User: How does a small protein hold a surface that is greasy in the middle and strongly positive around it? The target is the protein component of ribonuclease P from Burkholderiaceae, which helps the enzyme's RNA process precursor tRNA. The binder is a 72-residue minibinder.
Target sequence: MGLDPLRAQAAFPKAARLLKTDEFSSVFRLRPWRRSAHFVVYARPTGHEARLGLVIGKKFAPRATTRNLVRRIAREAFRVRRAEFGGWDILLRLHARFDKTAFPSAASPLLKALCRTEIEELLTKTAREIARRQSAPVHNGTAHD
Starting binder sequence: QEEEYLLKERIELTLDVFDEFGIPDTPELRKLVEKIAKDEKKEEEVEEYFKKDENVSDYEFIKAFVEFLKNQ

Here is the predicted structure of the unmutated complex.
Amino acid sequence: MGLDPLRAQAAFPKAARLLKTDEFSSVFRLRPWRRSAHFVVYARPTGHEARLGLVIGKKFAPRATTRNLVRRIAREAFRVRRAEFGGWDILLRLHARFDKTAFPSAASPLLKALCRTEIEELLTKTAREIARRQSAPVHNGTAHD
Amino acid sequence: QEEEYLLKERIELTLDVFDEFGIPDTPELRKLVEKIAKDEKKEEEVEEYFKKDENVSDYEFIKAFVEFLKNQ
């Protein structure tokens, strides 16, 4: 009754989830990379397969339906683009409430479209920055030949 | 300026992570987080004190972390 078996498939592997690792303490060292009206993206290099962390708090999205909608959108957008973030941890944080007048339903099509647009744009900007950093000349201090 | 902006972002991010794991953003917790965020040495002490065990849930780890901060 609670779970839809066809949708219970693991679309987002455990290894891709940032906040399920022993690296939580590093949250104090994250720096914001990009912002949208409702989200902030943070990133840090790890040298490992990309992981996504989500901070979708109750103070900005009080209804669980809304939080789950945002998490689903973010995880799916990241999953299909995961290769673009290789070597990095990405954290997405909700930092503003959705206007209840503009988005009266907890999971309206308008809210879904807004979140998809903002999250996709942030991921694109983040991927471009990662690509730029990976093509930049490496300082000759640690890798010798 | 930039230093103050980054400090604010660190504080808010930390509190939002706690909220995500069910630890409410209270004035008391906020004071503790601000104290740690302003003191790089204390932040390092917190990190060194805790190493996340794979057998401990994120919630249990966060609760222990908050209790540690309260005793600082």

Reply: The binder has to satisfy two demands at once. The target's Phe24, Val27, Phe28 and Val55 want nonpolar partners, while its Arg29, Arg35, Lys59 and Arg93 want negative charge. The starting binder answers mostly with its first helix. Leu13 and Val17 meet the greasy part, Glu9 and Asp16 pair with the basic residues, and helices 3 and 4 add contacts around Phe24 and Arg29. Structures and binding effects alike are computed here, the latter from a model's scoring of the interface; nothing is measured.

User: Take the starting binder as the parent. How is the thermodynamic favourability of binding affected by Phe18 to Lys together with Glu20 to Asp, both in helix 1?

Reply: It is predicted to go down, so the parent stays. In the parent, Phe18 lies against the target's Phe24. Glu20 touches Val55, hydrogen-bonds to the backbone of Ile56 and forms a salt bridge with Arg71. The model places neither new side chain reliably. Lysine probably suits Phe24 poorly, being charged where phenylalanine is aromatic, but the pair can't be separated.

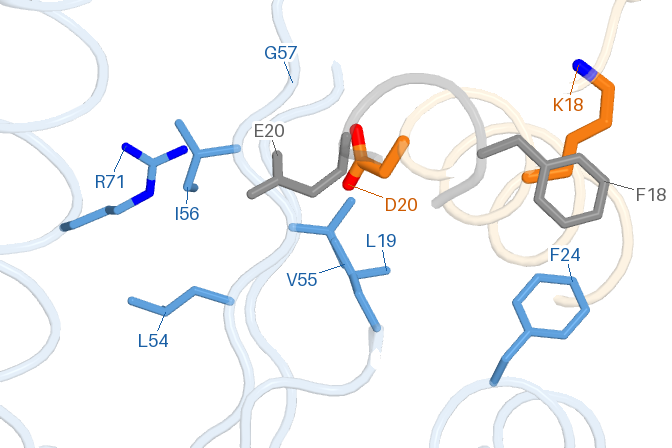
Phe18 to Lys and Glu20 to Asp, with the old side chains gray, the new ones orange and target residues including Phe24, Val55, Ile56 and Arg71 blue. Only one of the repeated predictions is pictured each time, with dashes for its possible hydrogen bonds; the discussion ignores those that don't recur across predictions.

User: Give a verdict on Asp25 to Glu, in the loop after helix 1: tighter, looser, or same binding?

Reply: About the same, by prediction, and the parent is kept. Asp25 forms a salt bridge with the target's Lys59. Glu25 only comes near that lysine, and the whole modelled pose shifts. The negative charge survives, which may be why so little changes overall.

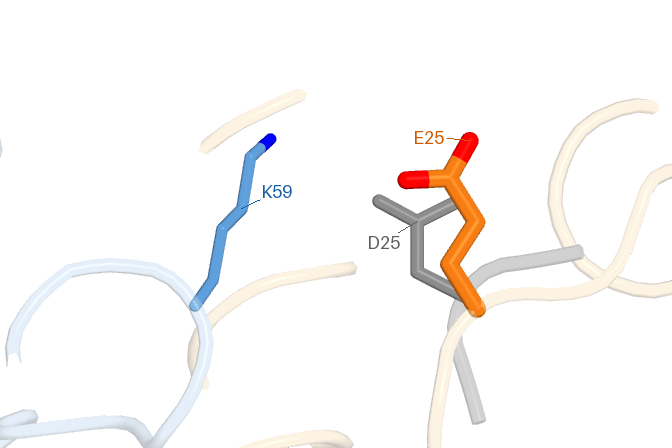
Asp25 to Glu beside the target's Lys59, with the old binder laid onto the new pose.

User: Would Thr14 to Val, in helix 1, tighten or loosen the grip on the target?

Reply: Neither, likely; the predicted binding is level and the parent stands. Thr14 rests against the target's Phe28, and Val14 does the same. The two side chains are close in size, so the contact seems not to depend on threonine's hydroxyl.

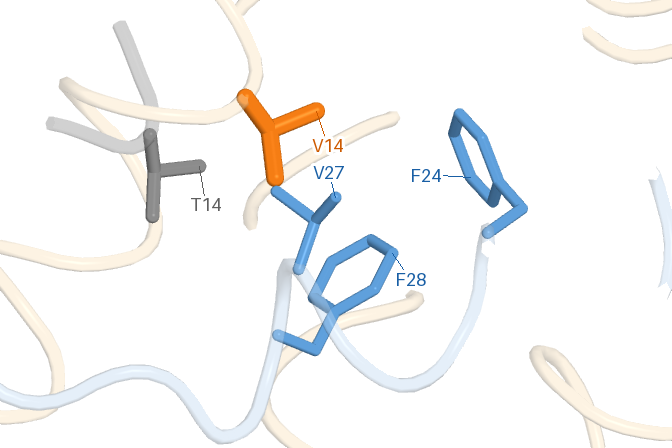
Thr14 to Val near the target's Phe24, Val27 and Phe28.

User: How is the favourability of binding affected by Asp16 to Phe plus Asp19 to Ser, again in helix 1?

Reply: It is expected to go down, and the variant is dropped. Asp16 makes salt bridges with the target's Lys59 and Arg93 and also touches Val55. Asp19 sits loosely near Gly57 and Lys58. Neither replacement gets a dependable position. Both substitutions remove negative charge from a basic patch, a likely cost, though their shares are unknown.

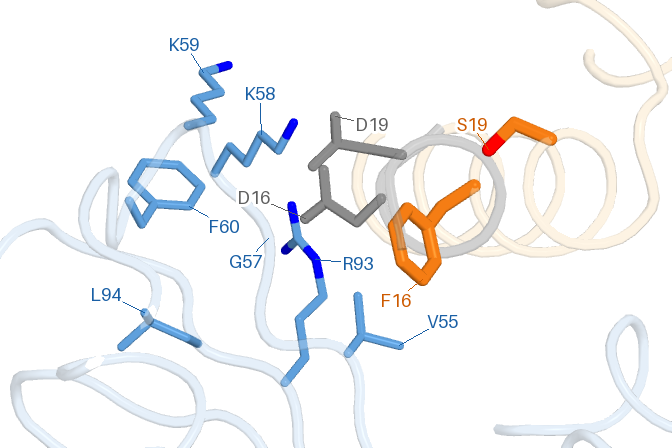
Asp16 to Phe and Asp19 to Ser, with target residues including Val55, Lys58, Lys59 and Arg93.

User: Glu20 to Val on its own: tighter, looser, or same?

Reply: Tighter, by prediction, and this variant becomes the parent. Val20 gives up glutamate's salt bridge with the target's Arg71 and its hydrogen bond to the backbone of Ile56, but lies against both Val55 and Ile56. A nonpolar side chain plausibly suits those two better than a charged one. Elsewhere, Leu6 now touches Arg31, and Asp19 touches Gly57 and hydrogen-bonds to the backbone of Lys59, while Tyr5 loses its hydrogen bond to Arg35.

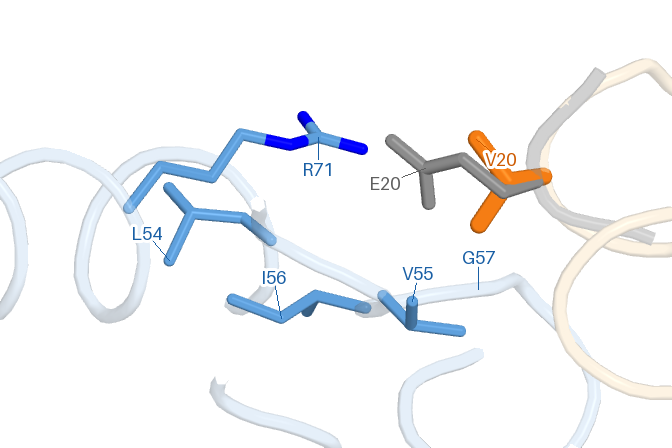
Glu20 to Val, with target residues including Val55, Ile56 and Arg71.

User: Would Tyr5 to Leu, near the start of helix 1, with Glu43 to Asp in helix 3, tighten or loosen the grip?

Reply: Neither, likely; the model ranks it level with the parent, which remains. Tyr5 rests on the target's Pro32, and Leu5 finds no lasting partner. Glu43 pairs with Arg29, and Asp43 keeps that salt bridge, as its matching charge would allow. The lost proline contact seems to matter little, unless the other substitution makes up for it.

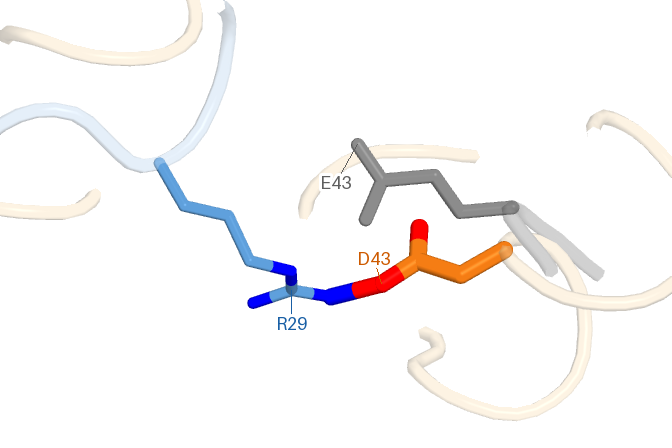
Glu43 to Asp beside the target's Arg29, with the old binder laid onto the new pose.

User: What happens to the favourability of binding with Leu13 to Trp and Asp25 to Trp?

Reply: It goes down by a large margin in the prediction, and the parent stays. Leu13, in helix 1, nestles among the target's Val27, Leu30 and Tyr42, while Asp25 holds Lys59 through a salt bridge. The model can't settle either tryptophan. The much bulkier ring may not fit where leucine did, and the second substitution also discards a useful charge. Which one does the damage can't be told.

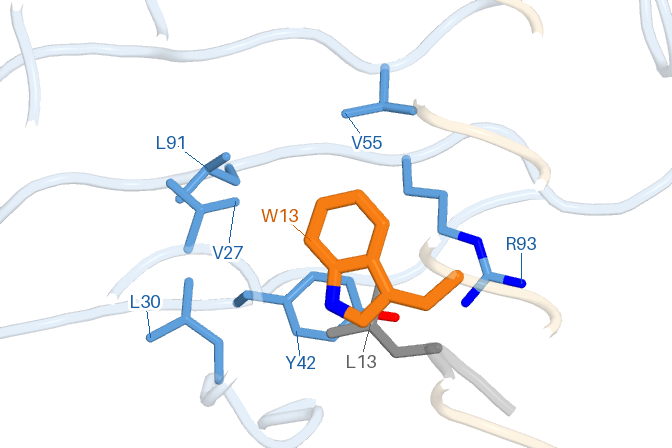
Leu13 to Trp, with target residues including Val27, Leu30, Tyr42 and Arg93.

User: Give a verdict on Arg10 to Val with Asp16 to Glu, both in helix 1: tighter, looser, or same?

Reply: Looser, by prediction, so it isn't carried forward. Arg10 hydrogen-bonds to the backbone of the target's Phe28; Val10 still touches that phenylalanine but can't make the bond through its side chain. Asp16 bridges Lys59 and Arg93, whereas Glu16 keeps only Arg93 and leans on Phe60. Tyr5, Leu13 and Ile36 gain contacts, but Asp19, Val20 and Asp25 each lose one. The lost polar links probably outweigh the gains.

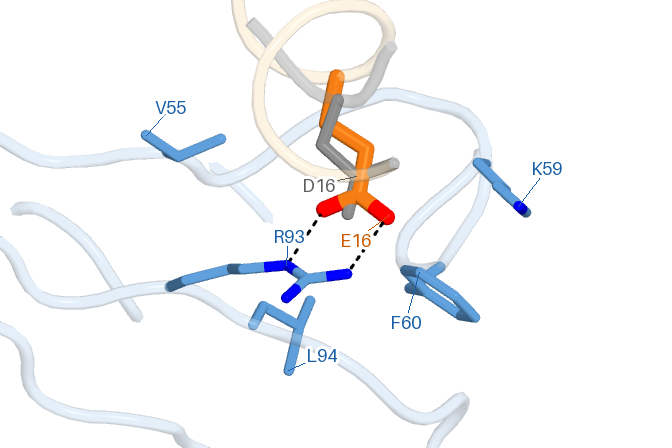
Asp16 to Glu, with target residues including Val55, Lys59, Phe60 and Arg93.

User: Would Leu13 to Ala, with Val56 to Ile in a loop, tighten or loosen the hold?

Reply: Neither, likely: the predicted result is level, and the parent stays. Ala13 loses leucine's contacts with the target's Val27, Leu30 and Tyr42 and touches Arg93 instead. Residue 56 has no steady contact before or after. So large a loss of nonpolar contact might be expected to cost something, and the contacts don't explain why it doesn't.

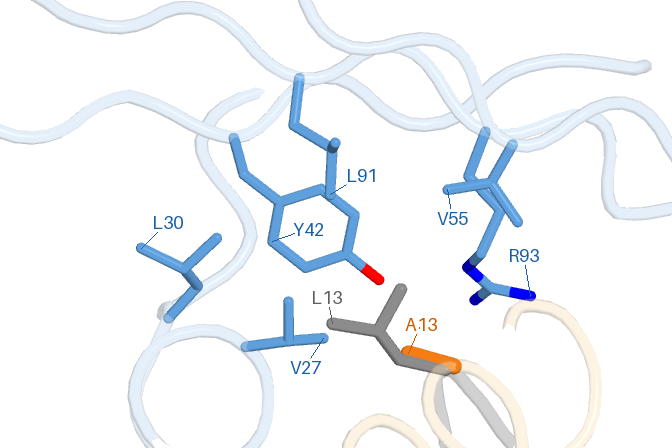
Leu13 to Ala, with target residues including Val27, Leu30, Tyr42 and Arg93.

User: How is favourability affected by Phe50 to Leu in helix 3 and Phe61 to Tyr in helix 4?

Reply: It is predicted to go up, and this variant is the new parent. Phe50 has no lasting contact, while Leu50 reaches the target's Phe24. Residue 61 moves from Phe24 to Thr21, where tyrosine's added hydroxyl may sit more comfortably beside a polar neighbor. The gain belongs to the pair.

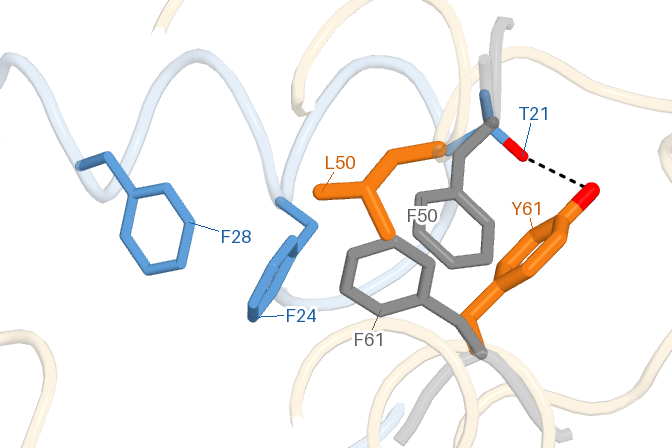
Phe50 to Leu and Phe61 to Tyr near the target's Thr21, Phe24 and Phe28.

User: Glu43 to Ile in helix 3 with Asp58 to Met in helix 4: tighter, looser, or same?

Reply: The same, as far as the model can tell, and the parent is retained. Glu43's salt bridge with the target's Arg29 gives way to Ile43 resting on Phe28. Residue 58 trades Ala16 for Leu19 while staying against Lys20. Leu13, Phe18 and Ile36 also gain nonpolar contacts. The lost charge pairing may offset these.

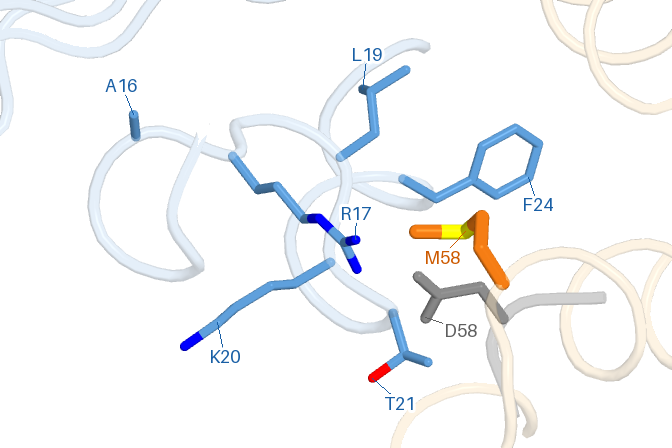
Asp58 to Met, with target residues including Ala16, Leu19, Lys20 and Phe24.

User: Would Phe21 to Tyr in helix 1, combined with Glu43 to Met, tighten or loosen the grip?

Reply: Tighten it, by prediction, and the variant becomes the parent. Its own contacts suggest otherwise: Tyr21 is only near the target's Ala15 and Leu19, where Phe21 lay firmly against Leu19, and Met43 loses the salt bridge with Arg29, ending up loosely near it and Phe28. Elsewhere, Leu13 gains Arg93 and Glu47 gains Ser25. These modest additions don't clearly account for the improvement.

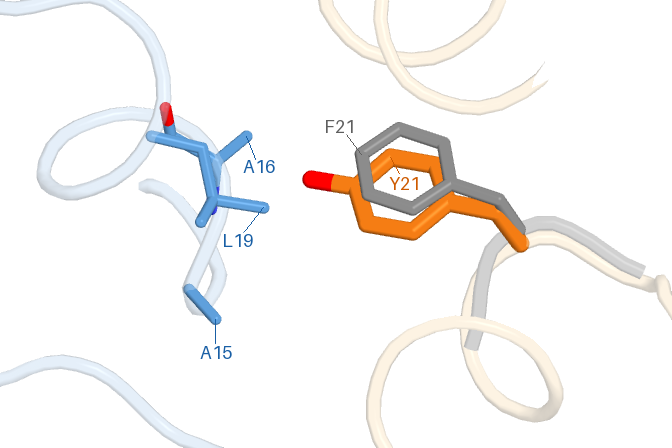
Phe21 to Tyr near the target's Ala15, Ala16 and Leu19.

User: And the favourability with Val17 to Ile in helix 1 and Ile62 to Val in helix 4?

Reply: It goes up in the prediction, giving another new parent. Ile17 keeps valine's contacts with the target's Phe28 and Val55, and Val62 keeps isoleucine's with Phe24. Around them, Asp58 now touches Phe24 and Tyr61 touches Phe28, while Leu13 loses Arg93. Both positions stay nonpolar, as their neighbors would favor, and the extra contacts in helix 4 may help.

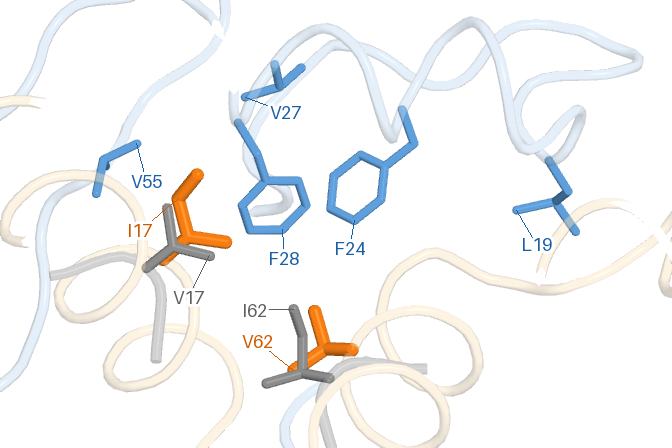
Val17 to Ile and Ile62 to Val, with target residues including Phe24, Val27, Phe28 and Val55.

User: Give a verdict on Leu6 to Phe, in helix 1, with Met43 to Asp: tighter, looser, or same?

Reply: Looser, the model predicts, so the parent stands. Phe6 touches the target's Arg31 and Pro32 just as Leu6 does. Asp43 gains a salt bridge with Arg29, but Glu40 loses its own to the same arginine, and Glu47 lets go of Ser25. The new charge pair may therefore replace an old one rather than add to it.

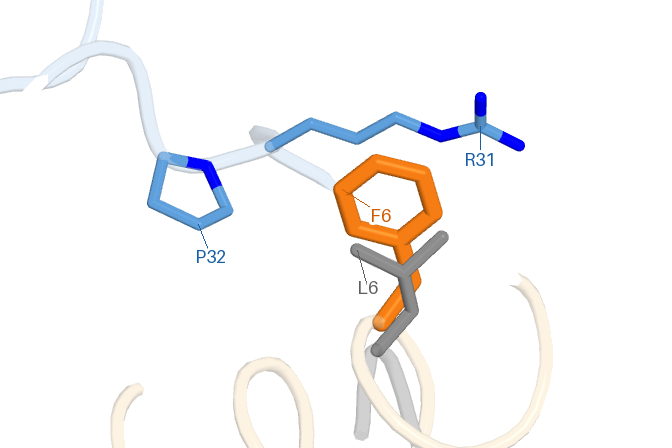
Leu6 to Phe beside the target's Arg31 and Pro32.

User: Would Arg30 to Asp in helix 2, with Asp53 to Tyr in a loop, tighten or loosen the hold?

Reply: Neither, likely; the two are computed to be level, and the parent stays. Arg30 sits near the target's Lys59, positive facing positive. Asp30 removes that clash but makes no lasting contact, and Tyr53 loses a loose approach to Thr21. The pose also shifts: Glu9 gains a hydrogen bond to Tyr42 and Arg10 one to the backbone of Phe28, while Thr14 and Ile17 leave Phe28. Gains and losses may simply cancel.

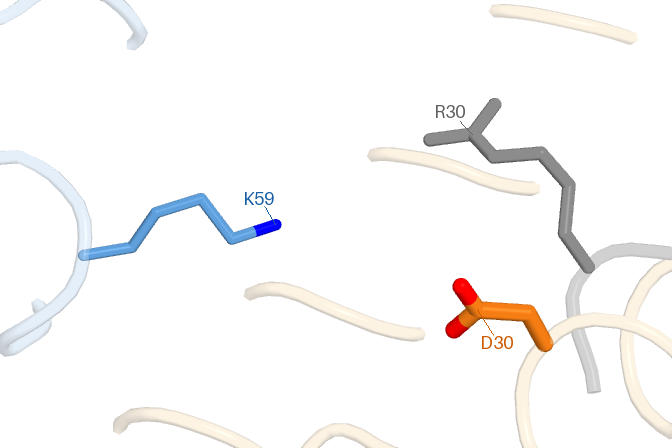
Arg30 to Asp near the target's Lys59.

User: How does Met43 to Lys, alone, affect the favourability of binding?

Reply: It is predicted to go down, and the parent is kept. Met43 sits loosely near the target's Arg29. Lys43 touches Phe28 but brings a second positive charge close to that arginine, a probable source of repulsion. The pose shifts as well: Glu9 and Arg10 gain hydrogen bonds, but Leu6 loses Pro32 and Ile17 loses Phe28.

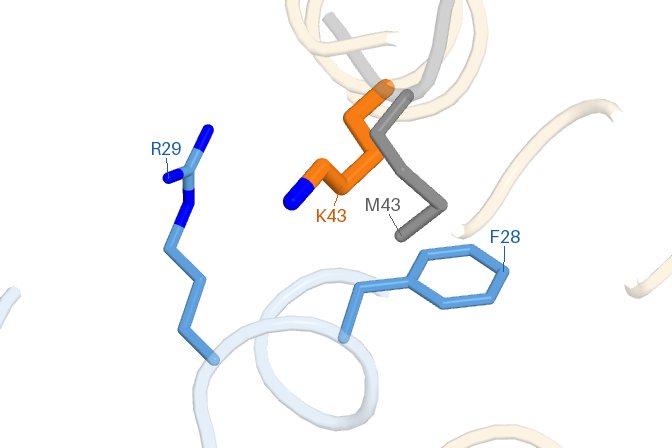
Met43 to Lys near the target's Phe28 and Arg29.

User: Asp58 to Met with Tyr59 to Asp, both in helix 4: tighter, looser, or same?

Reply: Looser, by prediction, and the parent is unchanged. Met58 touches the target's Phe24 as Asp58 does, and residue 59 has no steady contact either way. The visible losses lie elsewhere: Leu6 leaves Pro32 and Val62 leaves Phe24. Losing those nonpolar contacts may contribute, but why these substitutions cause it is unclear.

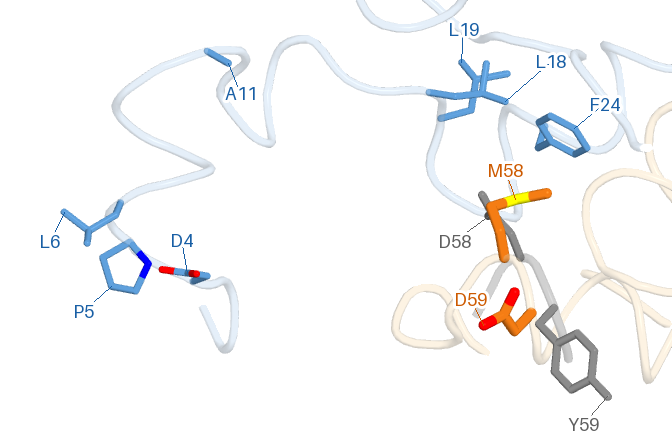
Asp58 to Met and Tyr59 to Asp, with target residues including Leu18, Leu19 and Phe24.

User: Which design stands as the best overall?

Reply: The parent that came from Val17 to Ile with Ile62 to Val. It also carries Glu20 to Val, Phe50 to Leu, Phe61 to Tyr, Phe21 to Tyr and Glu43 to Met. Its binding is predicted to be far better than the starting binder's, with a confidently modelled interface.
Final binder sequence: QEEEYLLKERIELTLDIFDVYGIPDTPELRKLVEKIAKDEKKMEEVEEYLKKDENVSDYEYVKAFVEFLKNQ

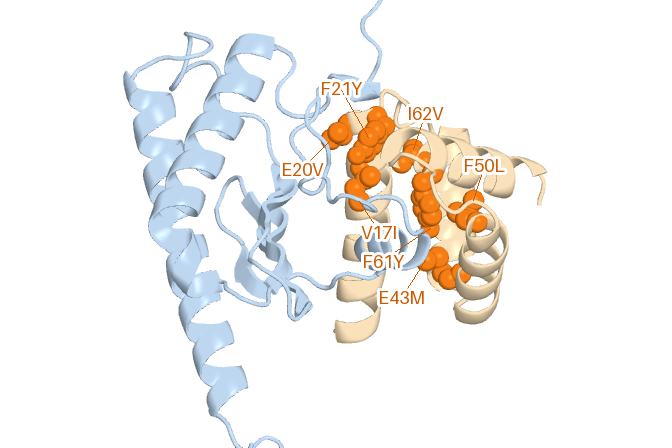
The whole final complex, with the target pale blue, the binder pale orange and the side chains that differ from the start shown as orange spheres.

User: So what does this target want from a binder?

Reply: The predictions favor a first helix that is nonpolar toward the target's Phe28 and Val55 and acidic toward Lys59 and Arg93. The clearest single lesson is at position 20, where valine beats glutamate beside Val55 and Ile56. Isoleucine at 17 fits the same pattern, though it arrived with Val62. Aspartate looks best kept at 16: phenylalanine and glutamate there both came with weaker predictions, each alongside another substitution. At 25, glutamate is tolerated, so a negative charge seems sufficient.

Helices 3 and 4 are favored with Leu50, Tyr61 and Val62 around Phe24 and its neighbors, all supported only as members of pairs. Glu40 and Glu47 supply the negative charge for Arg29. Position 43 does well with methionine in combination, and an acid there is not needed.

What to avoid is added positive charge near Arg29, since lysine at 43 weakens the prediction by itself. Lysine at 18 and tryptophan at 13 are also suspect, but neither was tested alone. Alanine at 13 holds level, so filling that spot matters less than its contacts suggest.